# Editing a minibinder against an archaeal Roadblock/LAMTOR2 domain-containing protein

Target sequence: MSFHRFEPVMEKRLIDDLLALEGVICASLISPDGFAIESSGAKNDLSSMVNLFDLRPQNSMLTTVGENGTLIGIKLDSNHVIAVRCQVSCNLGLIRIELKKVAKSMYSIL

Starting binder sequence: DDLPTTLTIEFDDGGGSRLVVEITGGVPRVVAYYSDDDDDPDDLPLLAARLDAAIARALLRDFGPDGLPFDDAQ

Here is the predicted structure of the unmutated complex.
């Protein structure tokens, strides 16, 4: 059994792990107020994902597909959001699985 | 330019239903909704009402013609 506490190093490492996935361009941990707490990868503002979850507040995972790429976000019970931006052609199934794993680890810290 | 931006929003938590949104001149509208079952969503009018100018601006920032990551960010 591991002891989990809020630590910037642990949050950053979890976000960096998402960037290691093939096709992920950037990743962010976003506060309920819409501020990026941790970010990794290309400089994109993913904090708008908080607004997108307002479309269906009970939904905890969103994927937005556009011509230029894909955003995937998962909302934690604390209302923090973990989001990634992916290239147009990537393994969304794998990325969703790994995002859920990171969300579970992040839940223990937040 | 006023070319439309078309996006698909998937609500992954409950069967992968999809909302197709078109943004033209900063004005969003719902163009389609798809679900794995035969039922229309009970909340589609509410989804359309919640799809406002602020969400449209956020989507355009992330998915408009300039929404790709910078490859020359020096």
């Amino acid at each position: 059994m591991s002891f989990h506490r809020f630590e910037p190093v642990m949050e950053k490492r979890l976000i960096d792990d998402l960037l290691a996935l093939e096709g992920v361009i950037c990743a962010s941990l976003i506060s309920p107020d819409g501020f990026a707490i941790e970010s990794s990868g290309a400089k994109n503002d993913l904090s708008s994902m908080v607004n997108l979850f307002d479309l269906r507040p009970q939904n905890s995972m969103l994927t937005t597909v556009g011509e230029n790429g894909t955003l995937i976000g998962i909302k934690l019970d604390s209302n923090h959001v973990i989001a990634v931006r992916c290239q147009v052609s990537c393994n969304l199934g794998l990325i969703r699985i790994e995002l859920k794993k990171v969300a579970k680890s992040m839940y223990s810290i937040l | 330019d006023d070319l439309p931006t078309t996006l698909t929003i998937e609500f992954d938590d409950g069967g992968g239903s999809r909302l197709v949104v078109e943004i033209t001149g900063g004005v969003p509208r719902v163009v389609a909704y798809y679900s794995d079952d035969d039922d229309d969503p009970d909340d589609l009018p509410l989804l359309a009402a919640r799809l406002d100018a602020a969400i449209a601006r956020a989507l355009l920032r992330d998915f408009g013609p300039d929404g790709l990551p910078f490859d020359d960010a020096q």

All structures and effects on binding described here were predicted by computer, not measured in a lab.

## F11->V and R50->A

The starting binder served as the first template. Its F11, on the first strand, packed against target L55, R56, N59 and L62, while R50, in the first helix, lay against target L55 and hydrogen-bonded to its backbone.

Shrinking both gave a design that ranked far worse, with no reliable binding pose. Lost cover over target L55 is a plausible cause, though either edit could have been responsible.

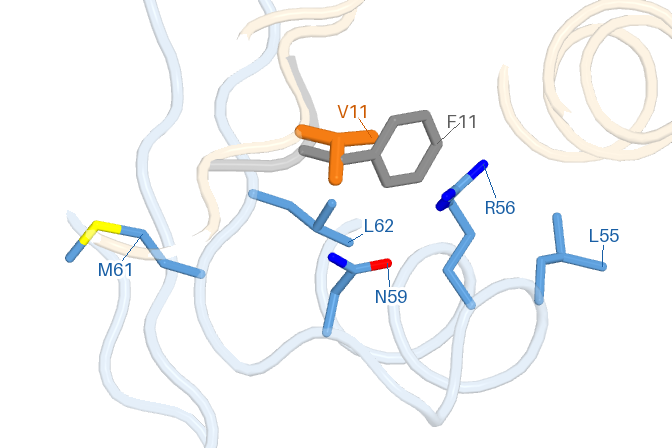
F11->V beside target L55, R56, N59, M61 and L62, with the old side chain in gray, the new one in orange and target residues in blue. Here and below, any dashes link polar atoms that lie close in one sampled model; the text goes by what most predictions agree on, which may be fewer bonds.

## E10->L, R50->I, L68->F and P69->Q

Binder E10 paired its backbone with target T63 and formed a salt bridge with target R96. R50 held target L55, and the loop residues L68 and P69 respectively packed on target N68 and grazed target N44.

Predicted binding was greatly reduced. L10 kept the backbone pairing and packed on target T63, and F68 found target R85, but I50 and Q69 had no stable partners. The new greasy contacts apparently could not replace the lost polar ones, which included a salt bridge from binder D43 to target R56.

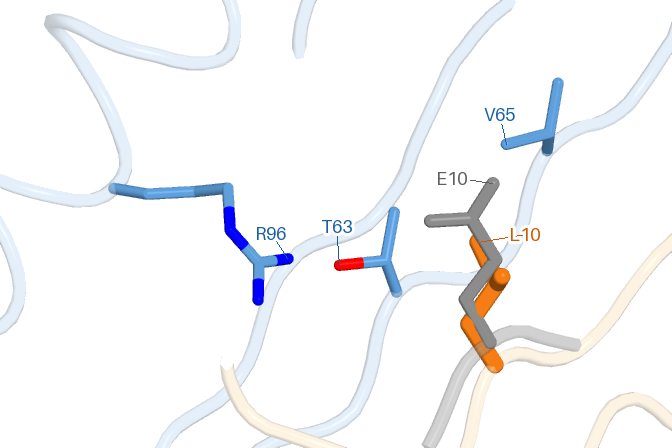
E10->L with target T63, V65 and R96.

## T8->L, D13->L, G64->N and P69->Y

Binder T8 made backbone hydrogen bonds with target V65, and D13, just past the first strand, hydrogen-bonded to target N59 and S60. G64 and P69 only brushed target N68 and N44.

This design ranked much worse and could not be placed with confidence. Leucine cannot reproduce aspartate's side-chain hydrogen bonding, which makes position 13 one suspect among the four.

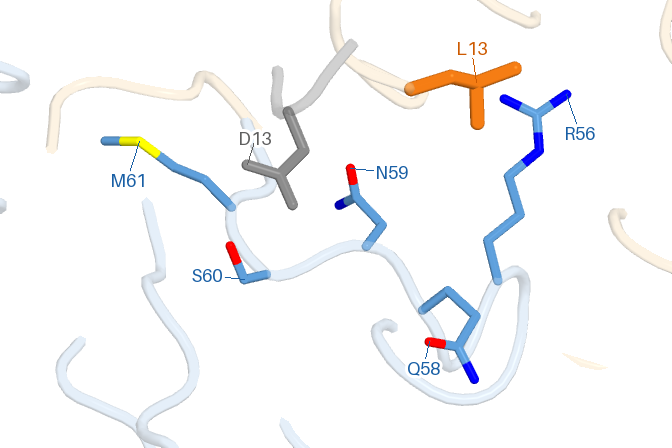
D13->L laid onto the template's pose, with target R56, Q58, N59, S60 and M61.

## P41->E and L68->K

Both edits put charges into binder loops. P41 had been at the fringe of target R56, and L68 had rested on target N68.

The pair was expected to hurt binding. Neither new side chain found a steady partner, although binder I9 gained packing on target L62. Losing the leucine's contact or the proline's rigidity may explain the drop.

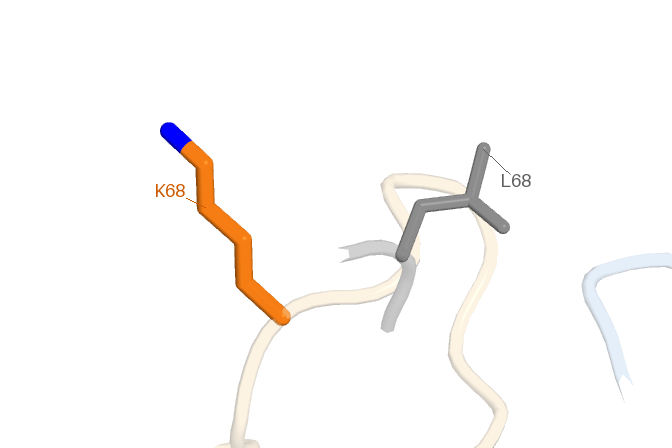
L68->K, with the old binder laid onto the new pose and no target residue near enough to draw.

## D13->A, R50->L, L51->F and I55->Q

Binder D13 had bonded to target N59 and S60. The other three positions surrounded target L55: R50 and I55 packed on it, and L51 touched it lightly.

The result was a steep fall in predicted binding, with no trustworthy pose. Removing hydrogen bonds while remodelling the cover over an exposed leucine probably disturbed too much at once.

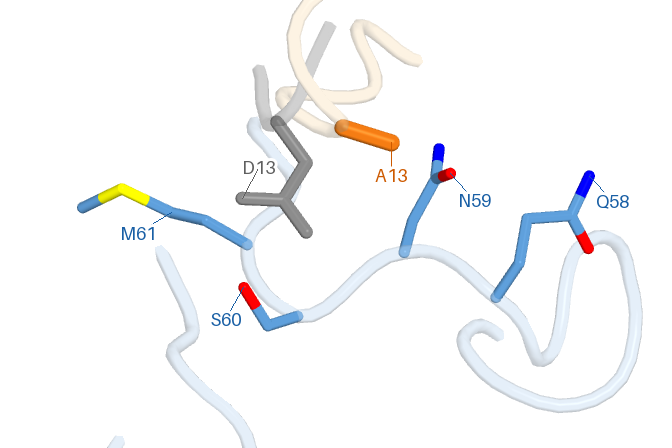
D13->A with target Q58, N59, S60 and M61.

## F11->N, L51->R, I55->L and G67->D

Binder F11 and I55 both packed on target L55, with L51 at its edge. G67 sat loosely beside target N44.

The design ranked far below the template, and its placement was uncertain. Asparagine and arginine brought polar groups to a hydrophobic patch, a likely mismatch, although their effects cannot be separated from the other edits.

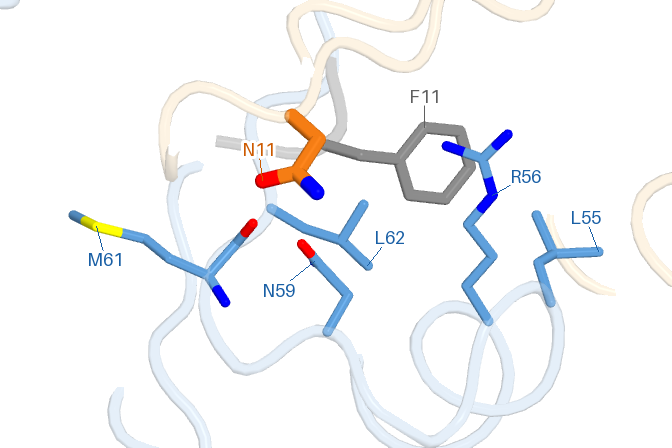
F11->N laid onto the template's pose, with target L55, R56, N59, M61 and L62.

## L47->M and R61->H

Binder L47, in the first helix, packed on target L55 and R56. R61, in the second helix, formed a salt bridge with target D45.

Predicted binding was essentially unchanged, so the template was retained. M47 kept the contact with target R56, H61 only skimmed target D45 and S48, and binder D13 gained a salt bridge with target K100. The bridge to target D45 therefore looked dispensable, or at least replaceable.

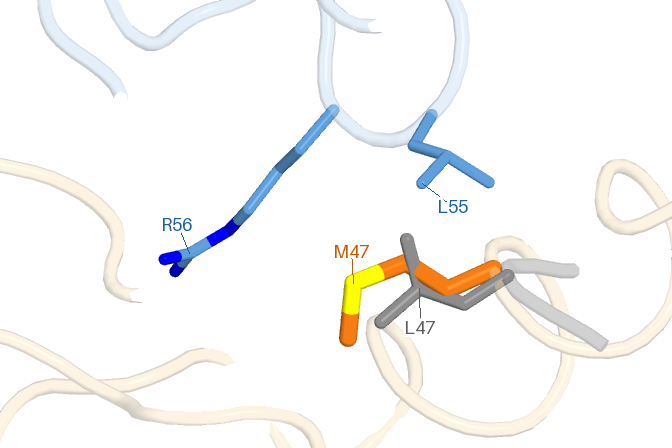
L47->M with target L55 and R56.

## D13->K and R50->F

Binder D13 had hydrogen-bonded to the target loop at N59 and S60, and R50 to the backbone of target L55.

These edits were expected to hurt severely, and no convincing complex emerged. Lysine reversed a charge within reach of target K100, while phenylalanine offered bulk without a hydrogen-bond donor. Either change could account for the loss.

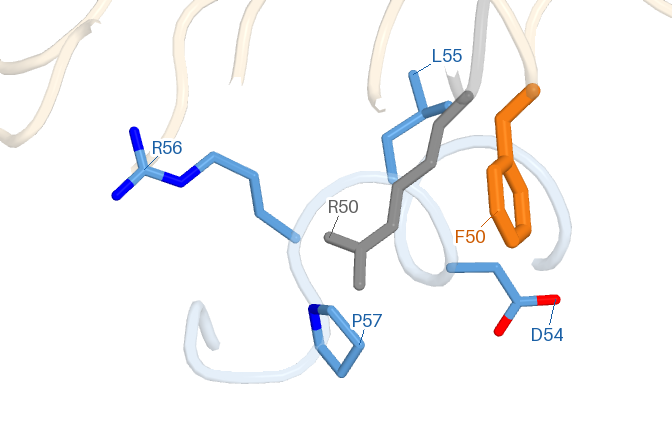
R50->F with target D54, L55, R56 and P57.

## D12->G, L47->Y, R61->S and D62->S

Binder D12 paired its backbone with target M61, packed on it, and made polar contacts with target T63 and R96. L47 lay on target L55 and R56, and R61 bridged to target D45. D62 hydrogen-bonded to target S48 and R85 and leaned on target L71.

The design ranked about level with the template, which stayed in place. G12 preserved the backbone pairing, and Y47 kept its packing while adding a hydrogen bond to target R56. S61 bonded to target S48, whereas S62 made only glancing contact. The aspartate side chains at 12 and 62 seemed nonessential, though gains may have masked losses.

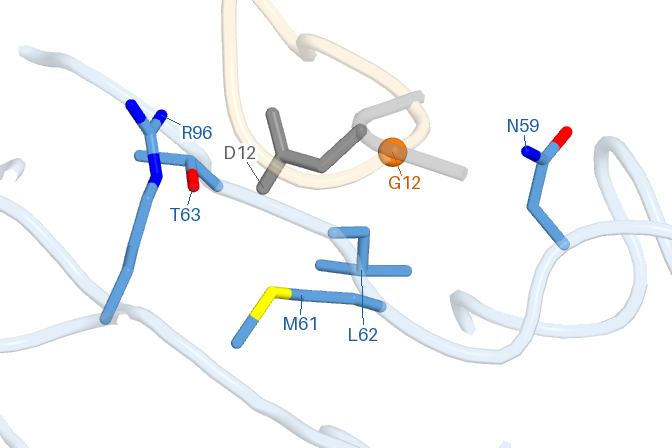
D12->G with target N59, M61, L62, T63 and R96.

## E10->R, D12->P, F63->Y and L68->I

Binder E10 and D12 paired with the target strand at T63 and M61, and both formed salt bridges with target R96. F63 packed on target T64, G66 and L71, and L68 on target N68.

Predicted binding dropped sharply, leaving no dependable pose. Proline lacks the backbone NH used in strand pairing, and arginine at 10 could repel target R96. With those liabilities present, the design said little about Y63 or I68.

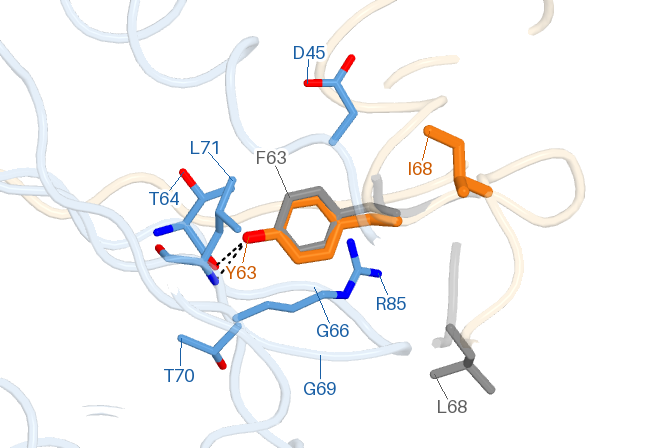
F63->Y and L68->I with target D45, T64, G66, G69, T70, L71 and R85.

## L7->N and F11->Y

Both edits fell on the binder's first strand. L7 had skirted target T64, V65 and G66, while F11 nestled among target L55, R56, N59 and L62.

The ranking was far worse, and the model could not settle on a pose. Tyrosine's hydroxyl may not fit the phenylalanine's site, but asparagine at 7 might equally have destabilized the strand.

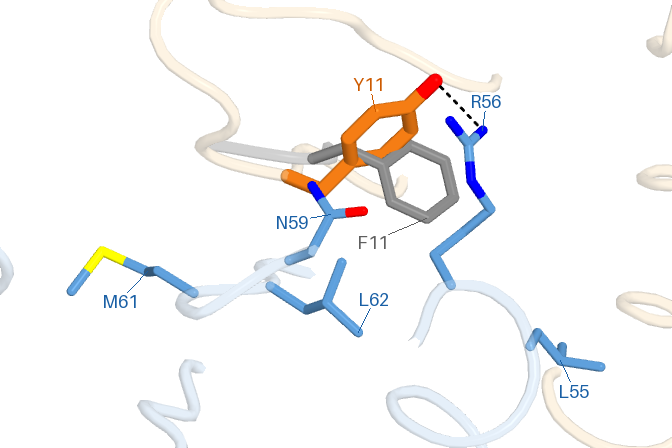
F11->Y with target L55, R56, N59, M61 and L62.

## D12->V, L47->Y, R50->W and A58->S

Binder D12 had contacted target M61, T63 and R96. L47 and R50 both lay against target L55, and A58 against target S48.

This combination was expected to hurt a great deal and produced no credible pose. Y47 had been tolerated earlier, so suspicion fell on the other edits, particularly the repeated loss of R50 and its hydrogen bond.

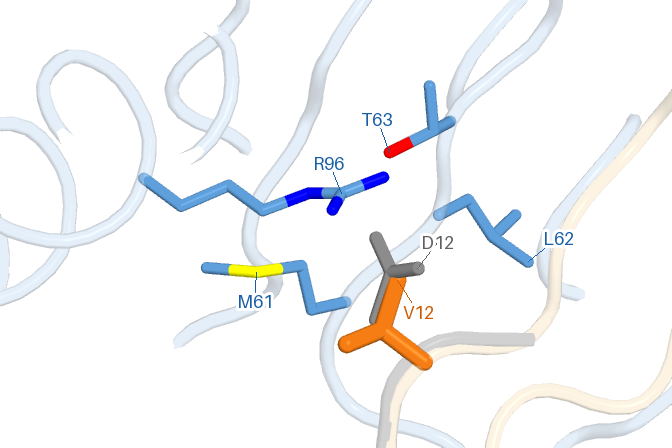
D12->V with target M61, L62, T63 and R96.

## F11->N and L47->Q

Binder F11 and L47 had both packed on target L55 and R56.

With amides in their place, the design ranked much worse and lacked a reliable pose. Both edits removed hydrophobic surface from the same patch, which suggests that this site needs nonpolar packing.

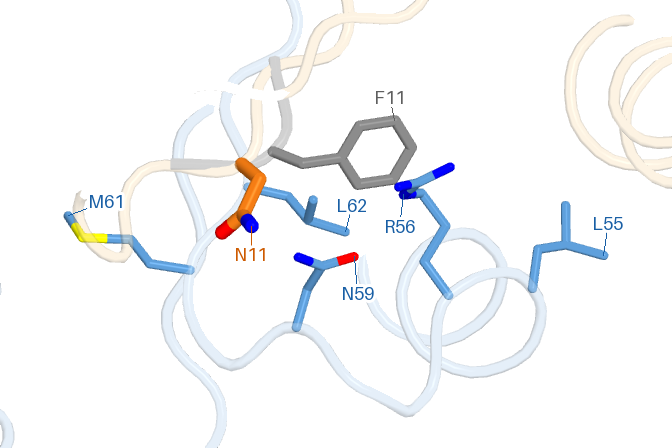
F11->N with target L55, R56, N59, M61 and L62.

## D12->W, L47->M, R50->Y and G67->N

Binder D12 sat against target M61 and T63 and bridged to target R96. L47 and R50 covered target L55, and G67 lay near target N44.

A large reduction in binding was predicted, with the placement unresolved. M47 had already appeared without penalty. Crowding by tryptophan or the loss of R50 seemed more likely causes, although N67 could not be excluded.

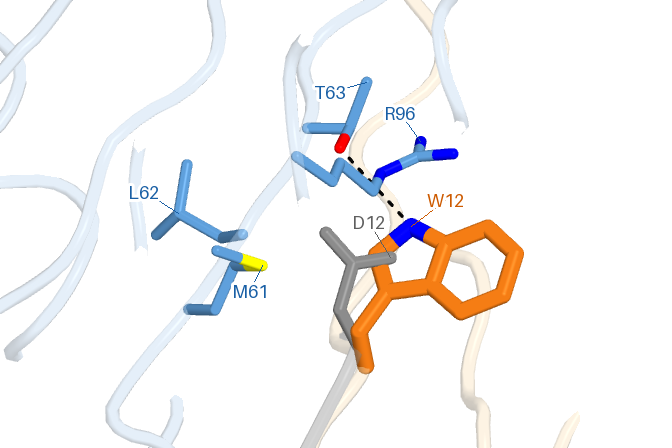
D12->W with target M61, L62, T63 and R96.

## I9->T, D13->Q, L68->N and F70->L

Binder I9 lightly touched target L55 and L62 through T64, and D13 bonded to target N59 and S60. L68 packed on target N68, while F70 grazed target K43.

The design ranked far worse, and the binder shifted on the target. T9 hydrogen-bonded to target T64 and Q13 to target K100, but N68 and L70 held nothing steadily. Binder D43 also lost its salt bridge with target R56. The new bonds presumably did not make up for the contacts given up in the shift.

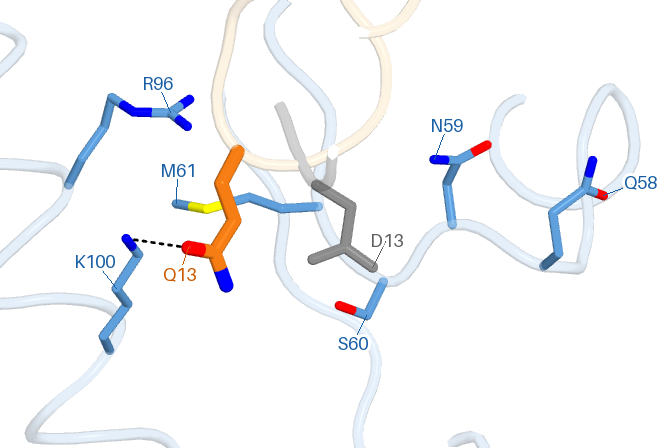
D13->Q with target Q58, N59, S60, M61, R96 and K100.

## L47->F and D62->F

Binder L47 had packed on target L55 and R56. D62, in the second helix, had hydrogen-bonded to target S48 and R85 and touched target L71.

Predicted binding improved, and this design became the template. F47 packed on target L55, and F62 spread across target L46, S48 and L71. Binder L7 and I9 also packed more closely on the target strand, although Y33 and D43 lost their bonds to target R56. An aromatic ring probably suited the leucines near position 62 better than a carboxylate, but the gain belonged to the pair of edits.

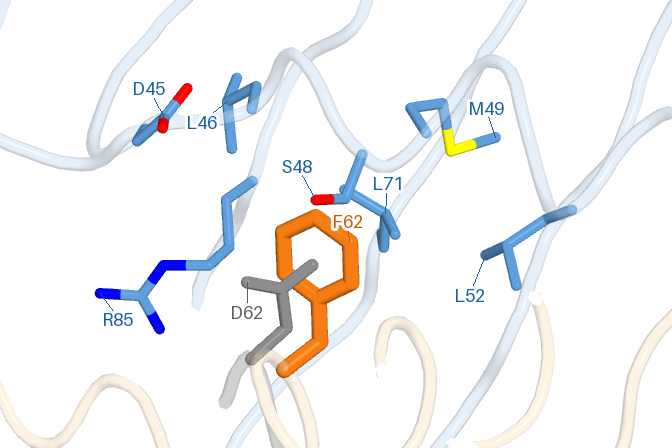
D62->F with target D45, L46, S48, M49, L52, L71 and R85.

## E10->T, F11->M, I55->L and L68->Y

In the new template, binder E10 paired with target T63, and F11 packed on target L55, R56, N59 and L62. I55 lay on target D54 and L55, and L68 on target N44.

These edits were expected to hurt substantially, and the pose moved. T10 kept the backbone pairing, but M11 no longer reached target L55, binder L55 turned to target L52, and Y68 had no lasting contact. Binder L51 picked up target L55, yet weakened packing around that residue remained a plausible explanation.

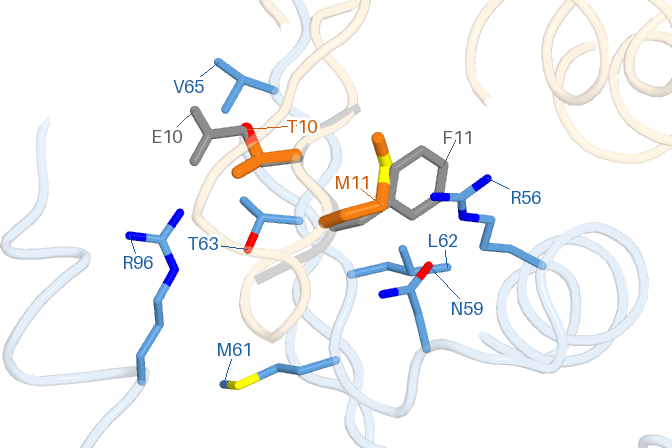
F11->M and E10->T with target R56, N59, M61, L62, T63, V65 and R96.

## D40->Q and F62->D

The template's D40 formed a salt bridge with target R56, and its F62 covered target L46, S48 and L71. The second edit restored the starting residue.

The design ranked worse. D62 touched target L71 and bonded through its backbone to target R85, but left target L46 uncovered. Q40 had no stable partner, and binder D42 also lost a salt bridge with target R56. This fitted a preference for F62, though the lost charge pairing could also explain it.

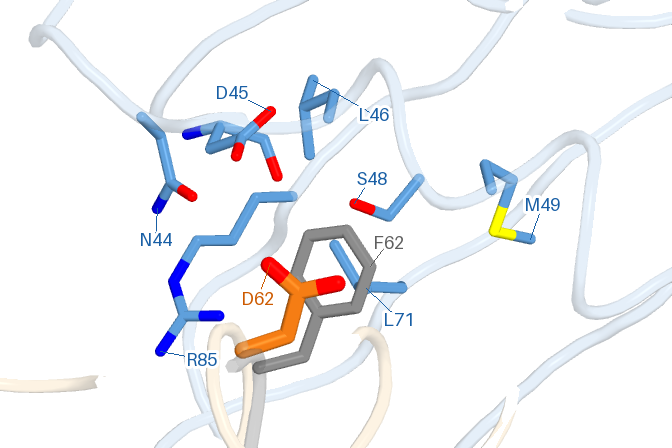
F62->D with target N44, D45, L46, S48, M49, L71 and R85.

## T6->R, T8->V, A58->T and D72->L

Binder T6 brushed target V65 and G66, and T8 paired its backbone with target V65. A58 packed on target S48 and L52, while D72 was marginally in contact with target I25.

Predicted binding improved, and all four edits were carried forward. T58 kept the packing on target L52 and added hydrogen bonds to target N51 and the backbone of target S48. V8 maintained the strand pairing, while R6 and L72 stayed peripheral. Threonine's hydroxyl and methyl seemed well matched to this partly polar helix face, and valine favors strands, but no edit was tested alone.

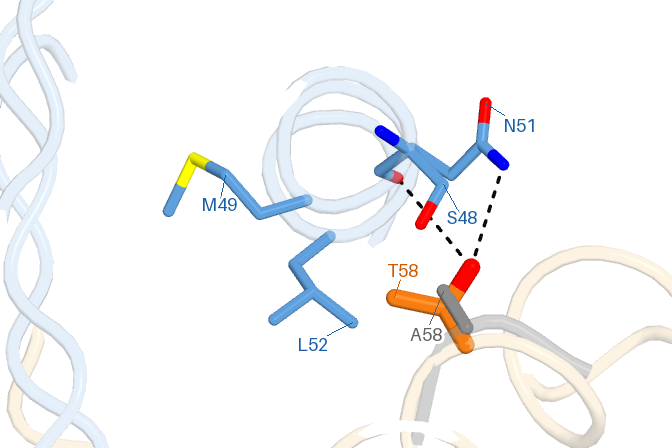
A58->T with target S48, M49, N51 and L52.

## The resulting binder

The best design combined T6->R, T8->V, L47->F, A58->T, D62->F and D72->L. It ranked far better than the starting binder, and its interface was predicted with confidence.

Final binder sequence: DDLPTRLVIEFDDGGGSRLVVEITGGVPRVVAYYSDDDDDPDDLPLFAARLDAAIARTLLRFFGPDGLPFDLAQ

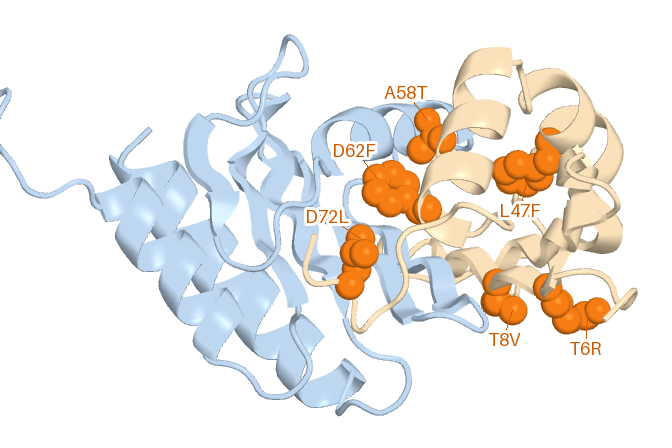
The whole final complex, with the target in pale blue, the binder in pale orange and side chains that differ from the start as orange spheres.

## What this target wants from a binder

The predictions favored a binder strand whose positions 8, 10 and 12 paired backbone to backbone with target V65, T63 and M61. Side chains there had some freedom, since valine at 8 and glycine at 12 were accommodated. Proline is best avoided in this stretch.

They also favored hydrophobic cover over target L55, supplied by binder F11, F47 and I55, with R50 adding packing and a hydrogen bond. Position 47 accepted leucine, methionine, tyrosine or phenylalanine. Every design that replaced F11, R50 or D13 ranked far worse, so these are sensible to keep, although each was only ever changed alongside other residues.

Near the target's positive charges, the best model placed acidic side chains. Binder D13, D40 and D42 met target R56, E10 met target R96, and D12 met target K100. Designs that put a positive charge at binder position 10 or 13 fared badly.

Along the binder's second helix, the predictions favored a small hydrogen-bonding residue at 58 facing target S48 and N51, and leucine at 59 on target L52. Phenylalanines at 62 and 63 together covered target L46, M49, T64 and L71. The charge at binder position 61 appeared optional, whereas no design that replaced the nearby loop residue L68 matched its template.